# Nanobody design against a HypC/HybG/HupF family chaperone

The target is a HypC/HybG/HupF family hydrogenase formation chaperone from Gemmatimonadales.

Target sequence: MTAPRCGDTADGQCALCRDEAVAARVVTIDSGGGTAEVVIEGQVAIIALDLVEAVGTGDTVLVHQGFAIQRVERS

The binder is a 114-residue nanobody, starting from: QVQLVETGGGLVQPGGSLRLSCTASGFIGDINVETWYRQAPGKQRELVAVIFVDINEENYTDSVRGRFTISRDNTKNMVYLQMNSLKPEDTAVYYCNVDGDSSWGQGTQVTVSS

The predicted pose of the binder on its target:
Amino acid sequence: MTAPRCGDTADGQCALCRDEAVAARVVTIDSGGGTAEVVIEGQVAIIALDLVEAVGTGDTVLVHQGFAIQRVERS
Amino acid sequence: QVQLVETGGGLVQPGGSLRLSCTASGFIGDINVETWYRQAPGKQRELVAVIFVDINEENYTDSVRGRFTISRDNTKNMVYLQMNSLKPEDTAVYYCNVDGDSSWGQGTQVTVSS
Repeated sequence: MTAPRCGDTADGQCALCRDEAVAARVVTIDSGGGTAEVVIEGQVAIIALDLVEAVGTGDTVLVHQGFAIQRVERS
Repeated sequence: QVQLVETGGGLVQPGGSLRLSCTASGFIGDINVETWYRQAPGKQRELVAVIFVDINEENYTDSVRGRFTISRDNTKNMVYLQMNSLKPEDTAVYYCNVDGDSSWGQGTQVTVSS
């Protein structure tokens, strides 16, 4: 699995490098539970889950600087 | 456990089209995410397309965007991958997956060659 980097294809528009948290949808979680593939602003990316618990596939998380920082509860 | 059966693969020329189908059974709860992956010889399995079931939202890896379309029949728990404008680099075994489950089907071989 290849981890995307900020600036890989977009100048200053990489969702993983924003100063603000960005919502992402979880596609799959690595077998070790430390990373996830997500869709974030129309792009597939790999993020770290070290800062959150109980994240599942299909969940929405807020991502800042490549880390999930909050799991968004379903209404 | 979840059982997955992929069909629809084959041999096509560059520029051709194929439609893959995935039948999933054996799951207990609602399905949240359905995906297509592919694996070429000597490479790791990579994500191709995803559909989030709750809002029927699709996304694709950049290499297939605009050429492939994922879709779902909500009444039958079937998912499809329409592949247009096929290229030799699309050659791989294609797998579907449900909710990141560790169960995988046999996959279906897609070969794009002149």

The site is mostly strand surface, where the target's Val27, Val39 and Val44 offer nonpolar packing near Arg25, Glu37 and the loop residues Gly42 and Thr57. The nanobody meets it with CDR1, CDR2 and framework residues. Numbering is sequential along each chain rather than an antibody scheme.

All structures and binding effects here are computed, not measured, and may be mistaken. Each variant changes binder residues in the baseline, the best design so far.

## p.Asn32Ser/p.Asp99Tyr

Asn32 in CDR1 grazes target Thr57 and Gly58, and Asp99 in CDR3 grazes the same threonine. The binder with both changes is predicted to underperform the baseline. The replacements stay peripheral, and although binder Tyr37 gains packing and a hydrogen bond with target Thr28, the contacts do not explain the decline.

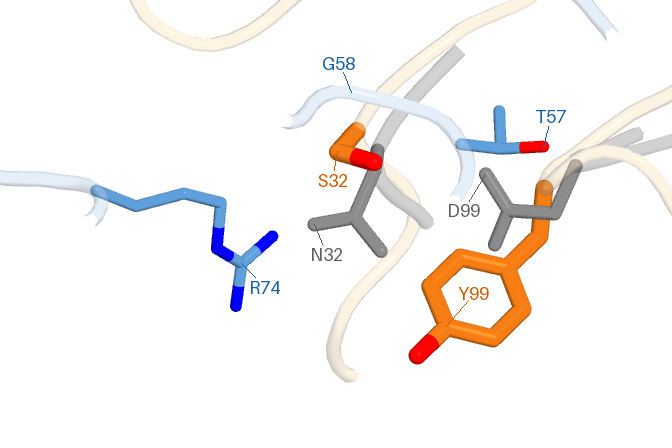
p.Asn32Ser/p.Asp99Tyr near target Thr57, Gly58 and Arg74, with old side chains gray, new ones orange and target residues blue. Dashes in these pictures mark polar contacts in a single prediction; a bond that most other predictions lack is treated as absent in the text.

## p.Asn59Ala

Asn59 in CDR2 rests against target Val39 and Gly42. With alanine installed, the nanobody is expected to be an inferior binder. Ala59 reaches only Val39, and binder Arg65 loses its hydrogen bond to the Gly42 backbone. A methyl group probably covers too little of this surface.

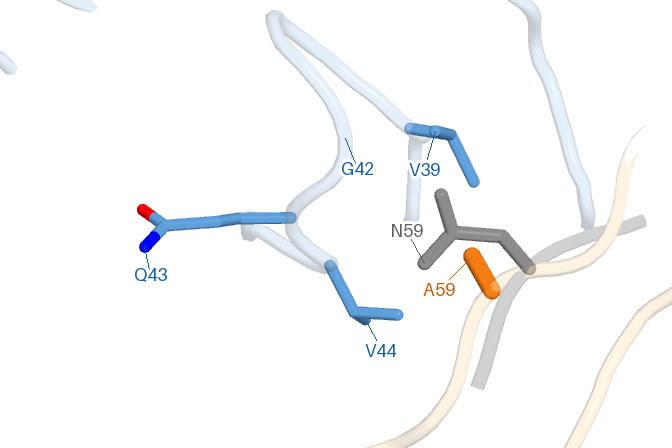
p.Asn59Ala beside target Val39, Gly42, Gln43 and Val44.

## p.Thr35Tyr

Thr35 in CDR1 lightly touches target Val27. In the modelled complex, the tyrosine variant binds far less favorably than the baseline. No reliable pose emerges, perhaps because the ring has no room here.

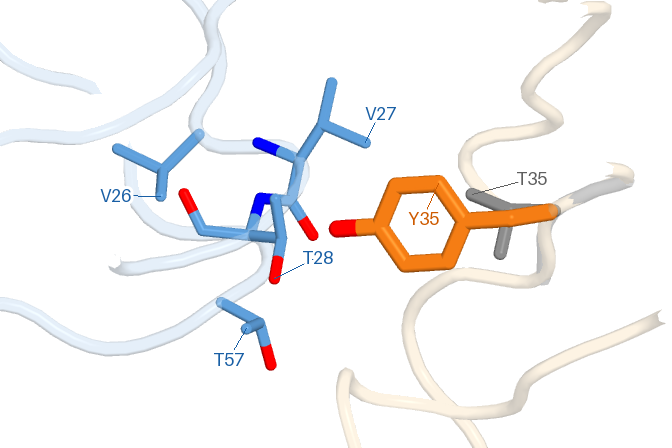
p.Thr35Tyr laid onto the baseline pose, near target Val26, Val27, Thr28 and Thr57.

## p.Val50Gly/p.Phe52Tyr

In CDR2, Val50 contacts target Val27, while Phe52 lies across Arg25, Val27 and Val39. The doubly changed binder is predicted to fall short of the baseline. Gly50 makes no lasting contact, and Tyr52 leaves the valines to lie against target Arg25 and Gly58, hydrogen-bonding to the Arg25 backbone. Lost nonpolar cover likely outweighs the new polar contacts, which include a salt bridge from binder Glu57 to Arg25.

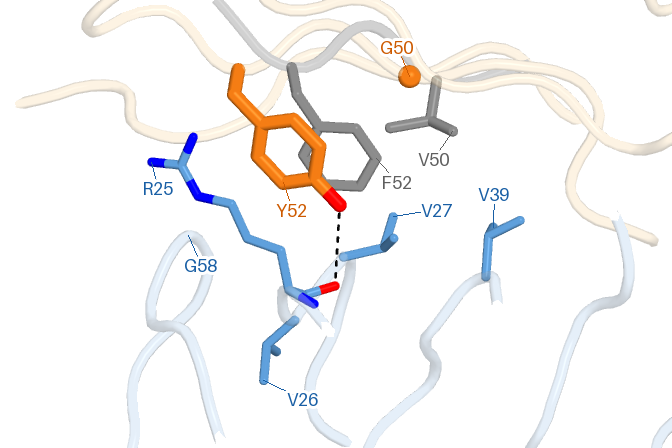
p.Val50Gly/p.Phe52Tyr with target Arg25, Val26, Val27, Val39 and Gly58.

## p.Asn59Asp

This change puts a carboxylate where the asparagine amide meets target Val39 and Gly42. The modelled result is a poorer binder than the baseline. Asp59 keeps only Val39, and shedding water from a charge beside a valine is probably costly.

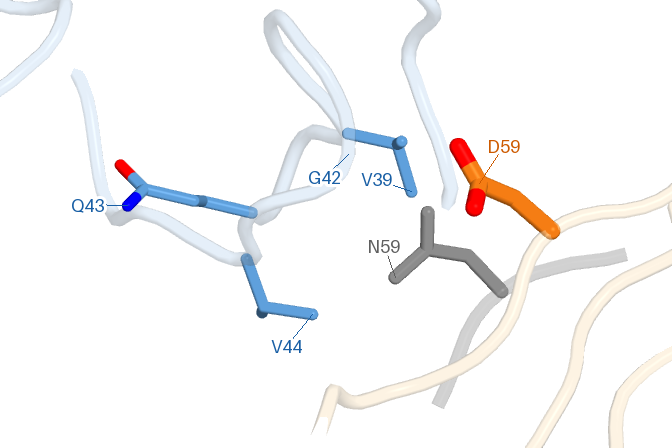
p.Asn59Asp beside target Val39, Gly42, Gln43 and Val44.

## p.Phe52Glu

Glutamate replaces the ring spanning target Arg25, Val27 and Val39. This variant is computed to bind about as favorably as the baseline, which stays in place. Glu52 forms a salt bridge with Arg25 but abandons both valines, and binder Val33 also loses its packing. The charge pair may roughly repay those losses.

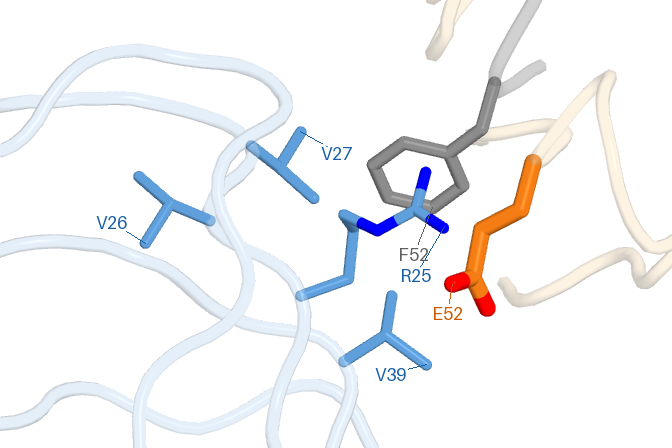
p.Phe52Glu with target Arg25, Val26, Val27 and Val39.

## p.Asp54Tyr/p.Asn59Arg

Asp54 in CDR2 forms a salt bridge with target Arg25, and Asn59 touches Val39 and Gly42. The binder carrying both changes is predicted to underperform the baseline badly. Its placement is uncertain. Removing an acid and adding a base may be unwelcome near Arg25, but the effects cannot be separated.

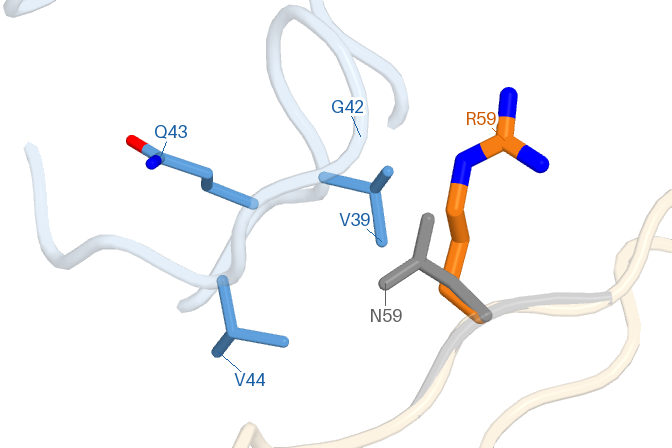
p.Asn59Arg laid onto the baseline pose, near target Val39, Gly42, Gln43 and Val44.

## p.Val33Tyr/p.Asp54Lys

Val33 in CDR1 sits against target Val27 and Thr57, while Asp54 pairs with Arg25. With tyrosine and lysine installed, the nanobody is expected to be a much inferior binder. It finds no dependable pose. Crowding at 33 or repulsion between Lys54 and Arg25 could be responsible.

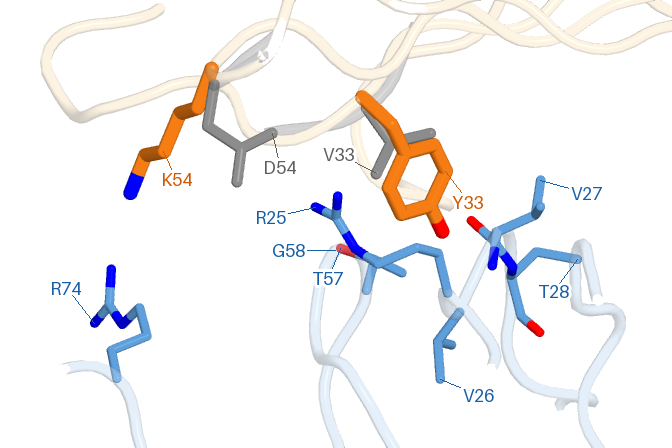
p.Val33Tyr/p.Asp54Lys laid onto the baseline pose, near target Arg25, Val27, Thr57 and Arg74.

## p.Asn32Gln/p.Phe52Ala

Asn32 skims target Thr57 and Gly58, and Phe52 covers Arg25, Val27 and Val39. In the modelled complex, the variant binds much less favorably than the baseline, with no clear docking arrangement. Alanine offers neither a ring's packing nor glutamate's charge, a plausible cause, though Gln32 may contribute.

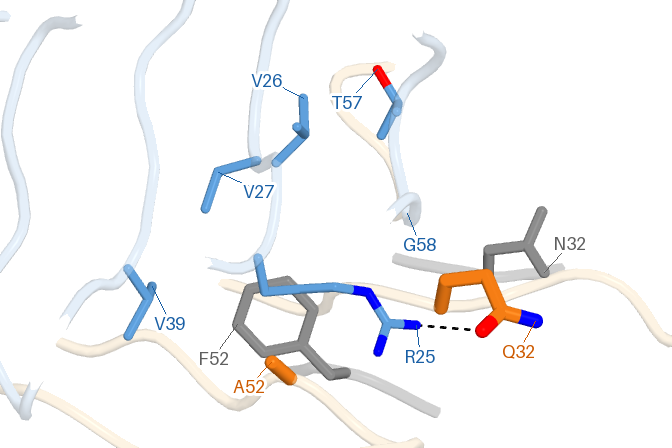
p.Asn32Gln/p.Phe52Ala with target Arg25, Val27, Val39, Thr57 and Gly58.

## p.Val33Asn/p.Asp54Leu

These changes replace the valine against target Val27 and Thr57 and the aspartate paired with Arg25. The binder is predicted to trail the baseline by a wide margin. The complex is poorly defined, possibly because a nonpolar contact and a salt bridge go together with nothing to compensate.

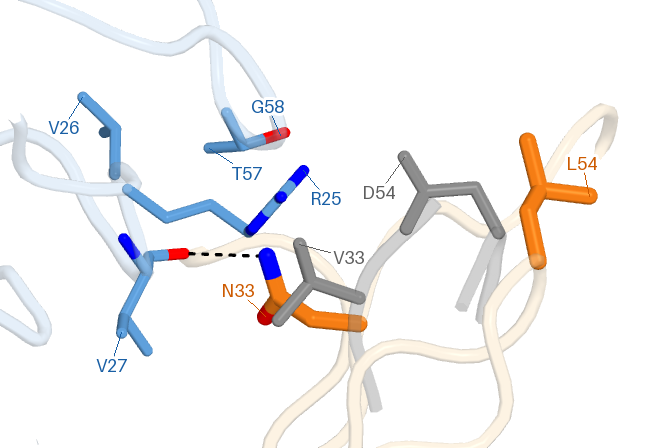
p.Val33Asn/p.Asp54Leu near target Arg25, Val27, Thr57 and Gly58.

## p.Asn32Tyr/p.Asn59Ile

Asn32 borders target Thr57 and Gly58, while Asn59 meets Val39 and Gly42. With both replaced, the modelled result is a far poorer binder than the baseline. No trustworthy pose is available to show which change is at fault.

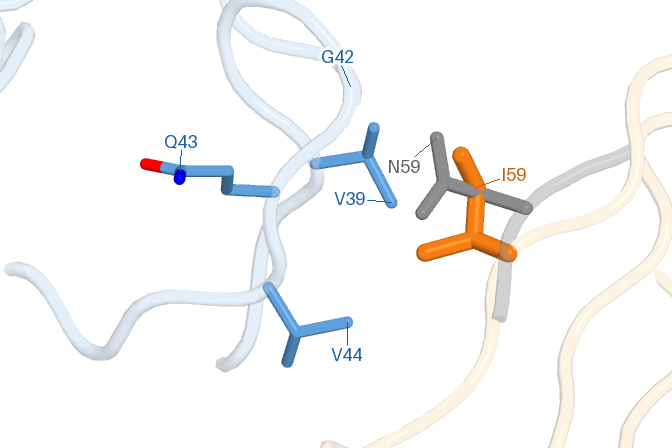
p.Asn59Ile beside target Val39, Gly42, Gln43 and Val44.

## p.Ile55Tyr/p.Asn59Tyr

Ile55 in CDR2 just brushes target Arg25, and Asn59 contacts Val39 and Gly42. The double tyrosine variant is predicted to bind more favorably, and it becomes the baseline.

Tyr59 spreads across target Val39, Gly42, Gln43 and Val44, whereas Tyr55 has no persistent partner. Binder Glu57 gains a salt bridge to target Arg25, and binder Arg65 gives up its bond to Gly42. The broad ring at 59 is a likely contributor, although neither change is tested alone.

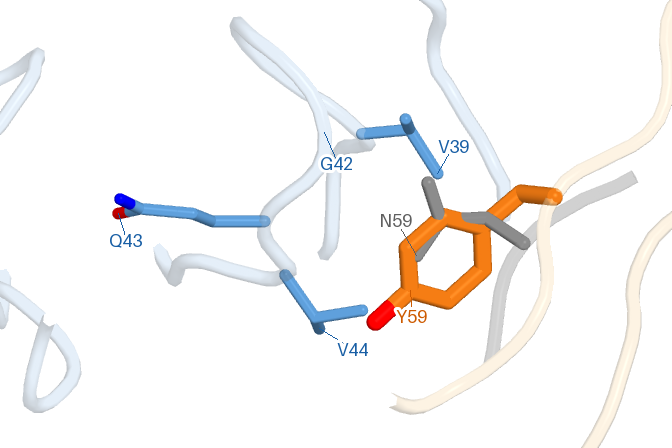
p.Asn59Tyr beside target Val39, Gly42, Gln43 and Val44.

## p.Asp54Phe

In the new baseline, Asp54 forms salt bridges with target Arg25 and Arg74. The binder with phenylalanine is predicted to outbind that baseline, and the change is carried forward.

Phe54 packs against Arg74. Binder Tyr55 now rests on target Arg25 and hydrogen-bonds to Thr60, while binder Tyr37 loses its bond to target Glu37. Aromatic rings can lie well against arginine, and binder Glu57 still supplies a counter-charge for Arg25. This context may explain why the aspartate is dispensable here, although earlier paired changes that removed it fared badly.

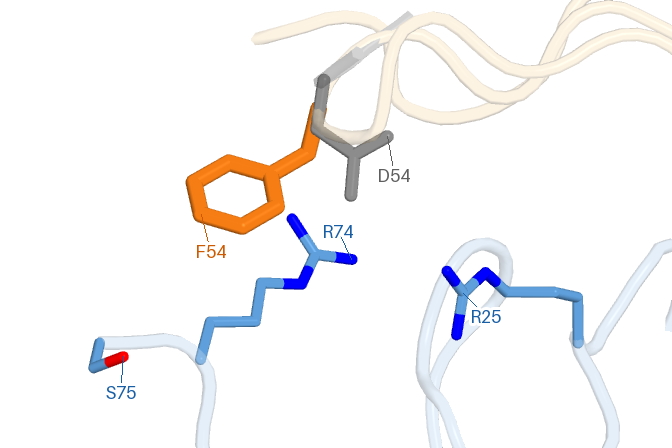
p.Asp54Phe with target Arg25, Arg74 and Ser75.

## p.Asn32Tyr

Asn32 now hydrogen-bonds to target Arg74. With tyrosine installed, the nanobody is expected to be markedly inferior to the baseline. Tyr32 trades that bond for packing on Arg74, and binder Asp99 bonds to target Thr57 through its backbone instead of its side chain. Both variants containing Tyr32 fare poorly, suggesting that a bulky ring fits this edge badly.

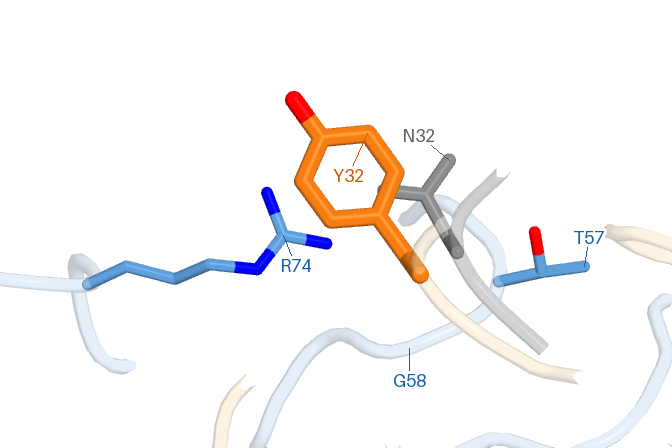
p.Asn32Tyr near target Thr57, Gly58 and Arg74.

## p.Tyr55Ala/p.Glu57Pro

Tyr55 engages target Arg25 and Thr60, and Glu57 in CDR2 pairs with Arg25. The variant is computed to bind far less favorably than the baseline. Ala55 hardly reaches Arg25, and Pro57 holds no contact. Removing two of the arginine's partners probably accounts for this, and proline may also distort the loop.

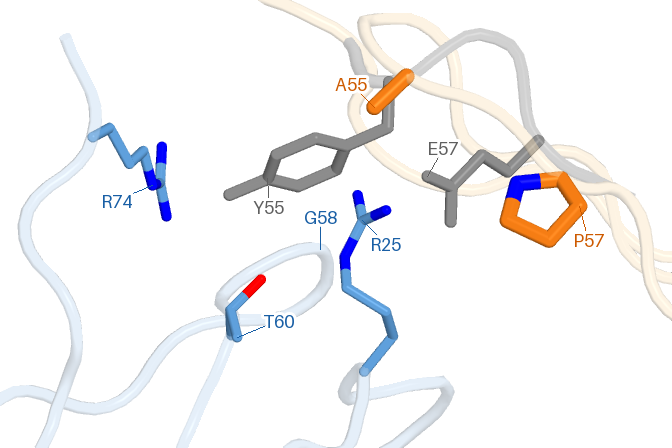
p.Tyr55Ala/p.Glu57Pro with target Arg25, Gly58, Thr60 and Arg74.

## p.Tyr55Ile/p.Tyr59Asn

The starting residues replace Tyr55, which contacts target Arg25 and Thr60, and Tyr59, which covers Val39 and Gly42 through Val44. This binder is predicted to underperform the baseline heavily.

Ile55 touches Arg25 without the Thr60 bond, and Asn59 retreats to Val39 and Gly42. Binder Phe54 and Glu57 also lose their arginine contacts, and regained framework contacts do not compensate. One or both tyrosines seem to position the rest of CDR2.

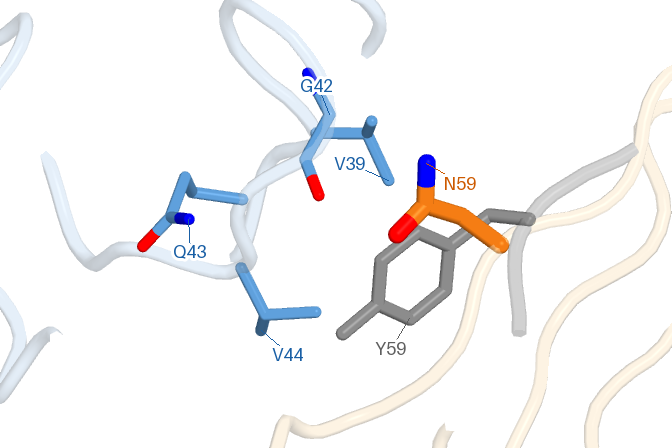
p.Tyr59Asn beside target Val39, Gly42, Gln43 and Val44.

## p.Glu57Ile/p.Tyr59Gly

Glu57 provides the salt bridge to target Arg25, and Tyr59 the broad contact from Val39 to Val44. With isoleucine and glycine installed, the nanobody is expected to be a much weaker binder than the baseline. No convincing pose remains, consistent with losing two anchors at once.

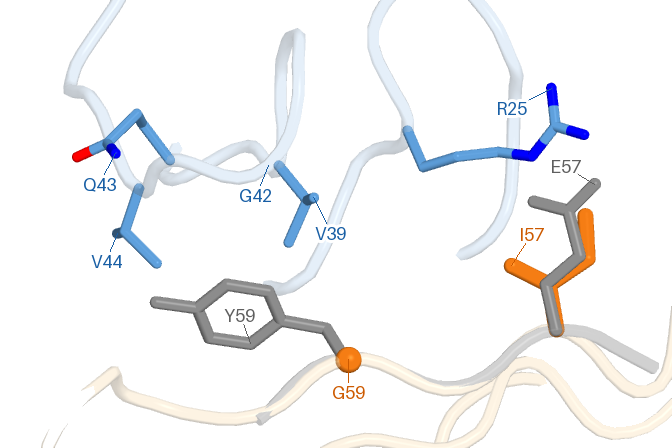
p.Glu57Ile/p.Tyr59Gly laid onto the baseline pose, near target Arg25, Val39, Gly42, Gln43 and Val44.

## The resulting design

The best design overall carries p.Asp54Phe/p.Ile55Tyr/p.Asn59Tyr. It is predicted to bind far better than the start, with moderate confidence in the modelled interface.

Final sequence: QVQLVETGGGLVQPGGSLRLSCTASGFIGDINVETWYRQAPGKQRELVAVIFVFYNEEYYTDSVRGRFTISRDNTKNMVYLQMNSLKPEDTAVYYCNVDGDSSWGQGTQVTVSS

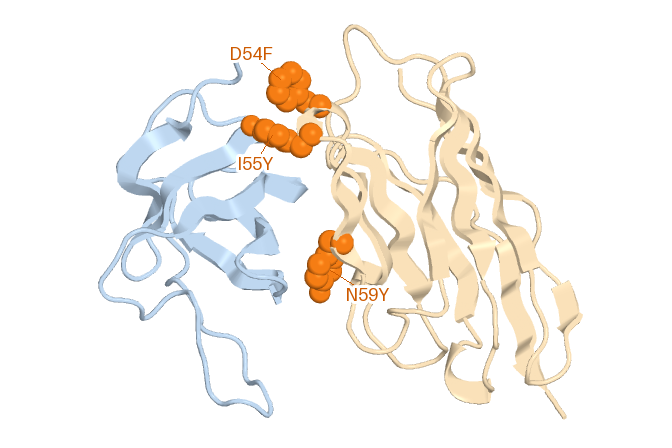
The whole final complex, with the target pale blue, the binder pale orange and the side chains that differ from the start as orange spheres.

## What this target wants from a binder

The predictions favor an interface carried by an aromatic-rich CDR2. Binder Tyr59 covers target Val39 and Gly42 through Val44, Phe54 lies against Arg74, and Tyr55 contacts Arg25 and Thr60. Phe54 is supported only alongside those tyrosines. An acid at binder position 57 complements target Arg25.

Binder Val33, Val50 and Phe52 give nonpolar cover to target Val27, though glutamate at 52 is predicted to do about as well in the starting design. At the edge, small polar side chains appear suitable: binder Asn32 bonds to target Arg74, and Asp99 to target Thr57.

The predictions argue against tyrosine at binder positions 32 and 35, alanine or aspartate at 59, and stripping Arg25 of its partners. Paired changes also caution, less conclusively, against replacing Val33, shrinking positions 50 or 52, and placing a positive charge at 54 or 59.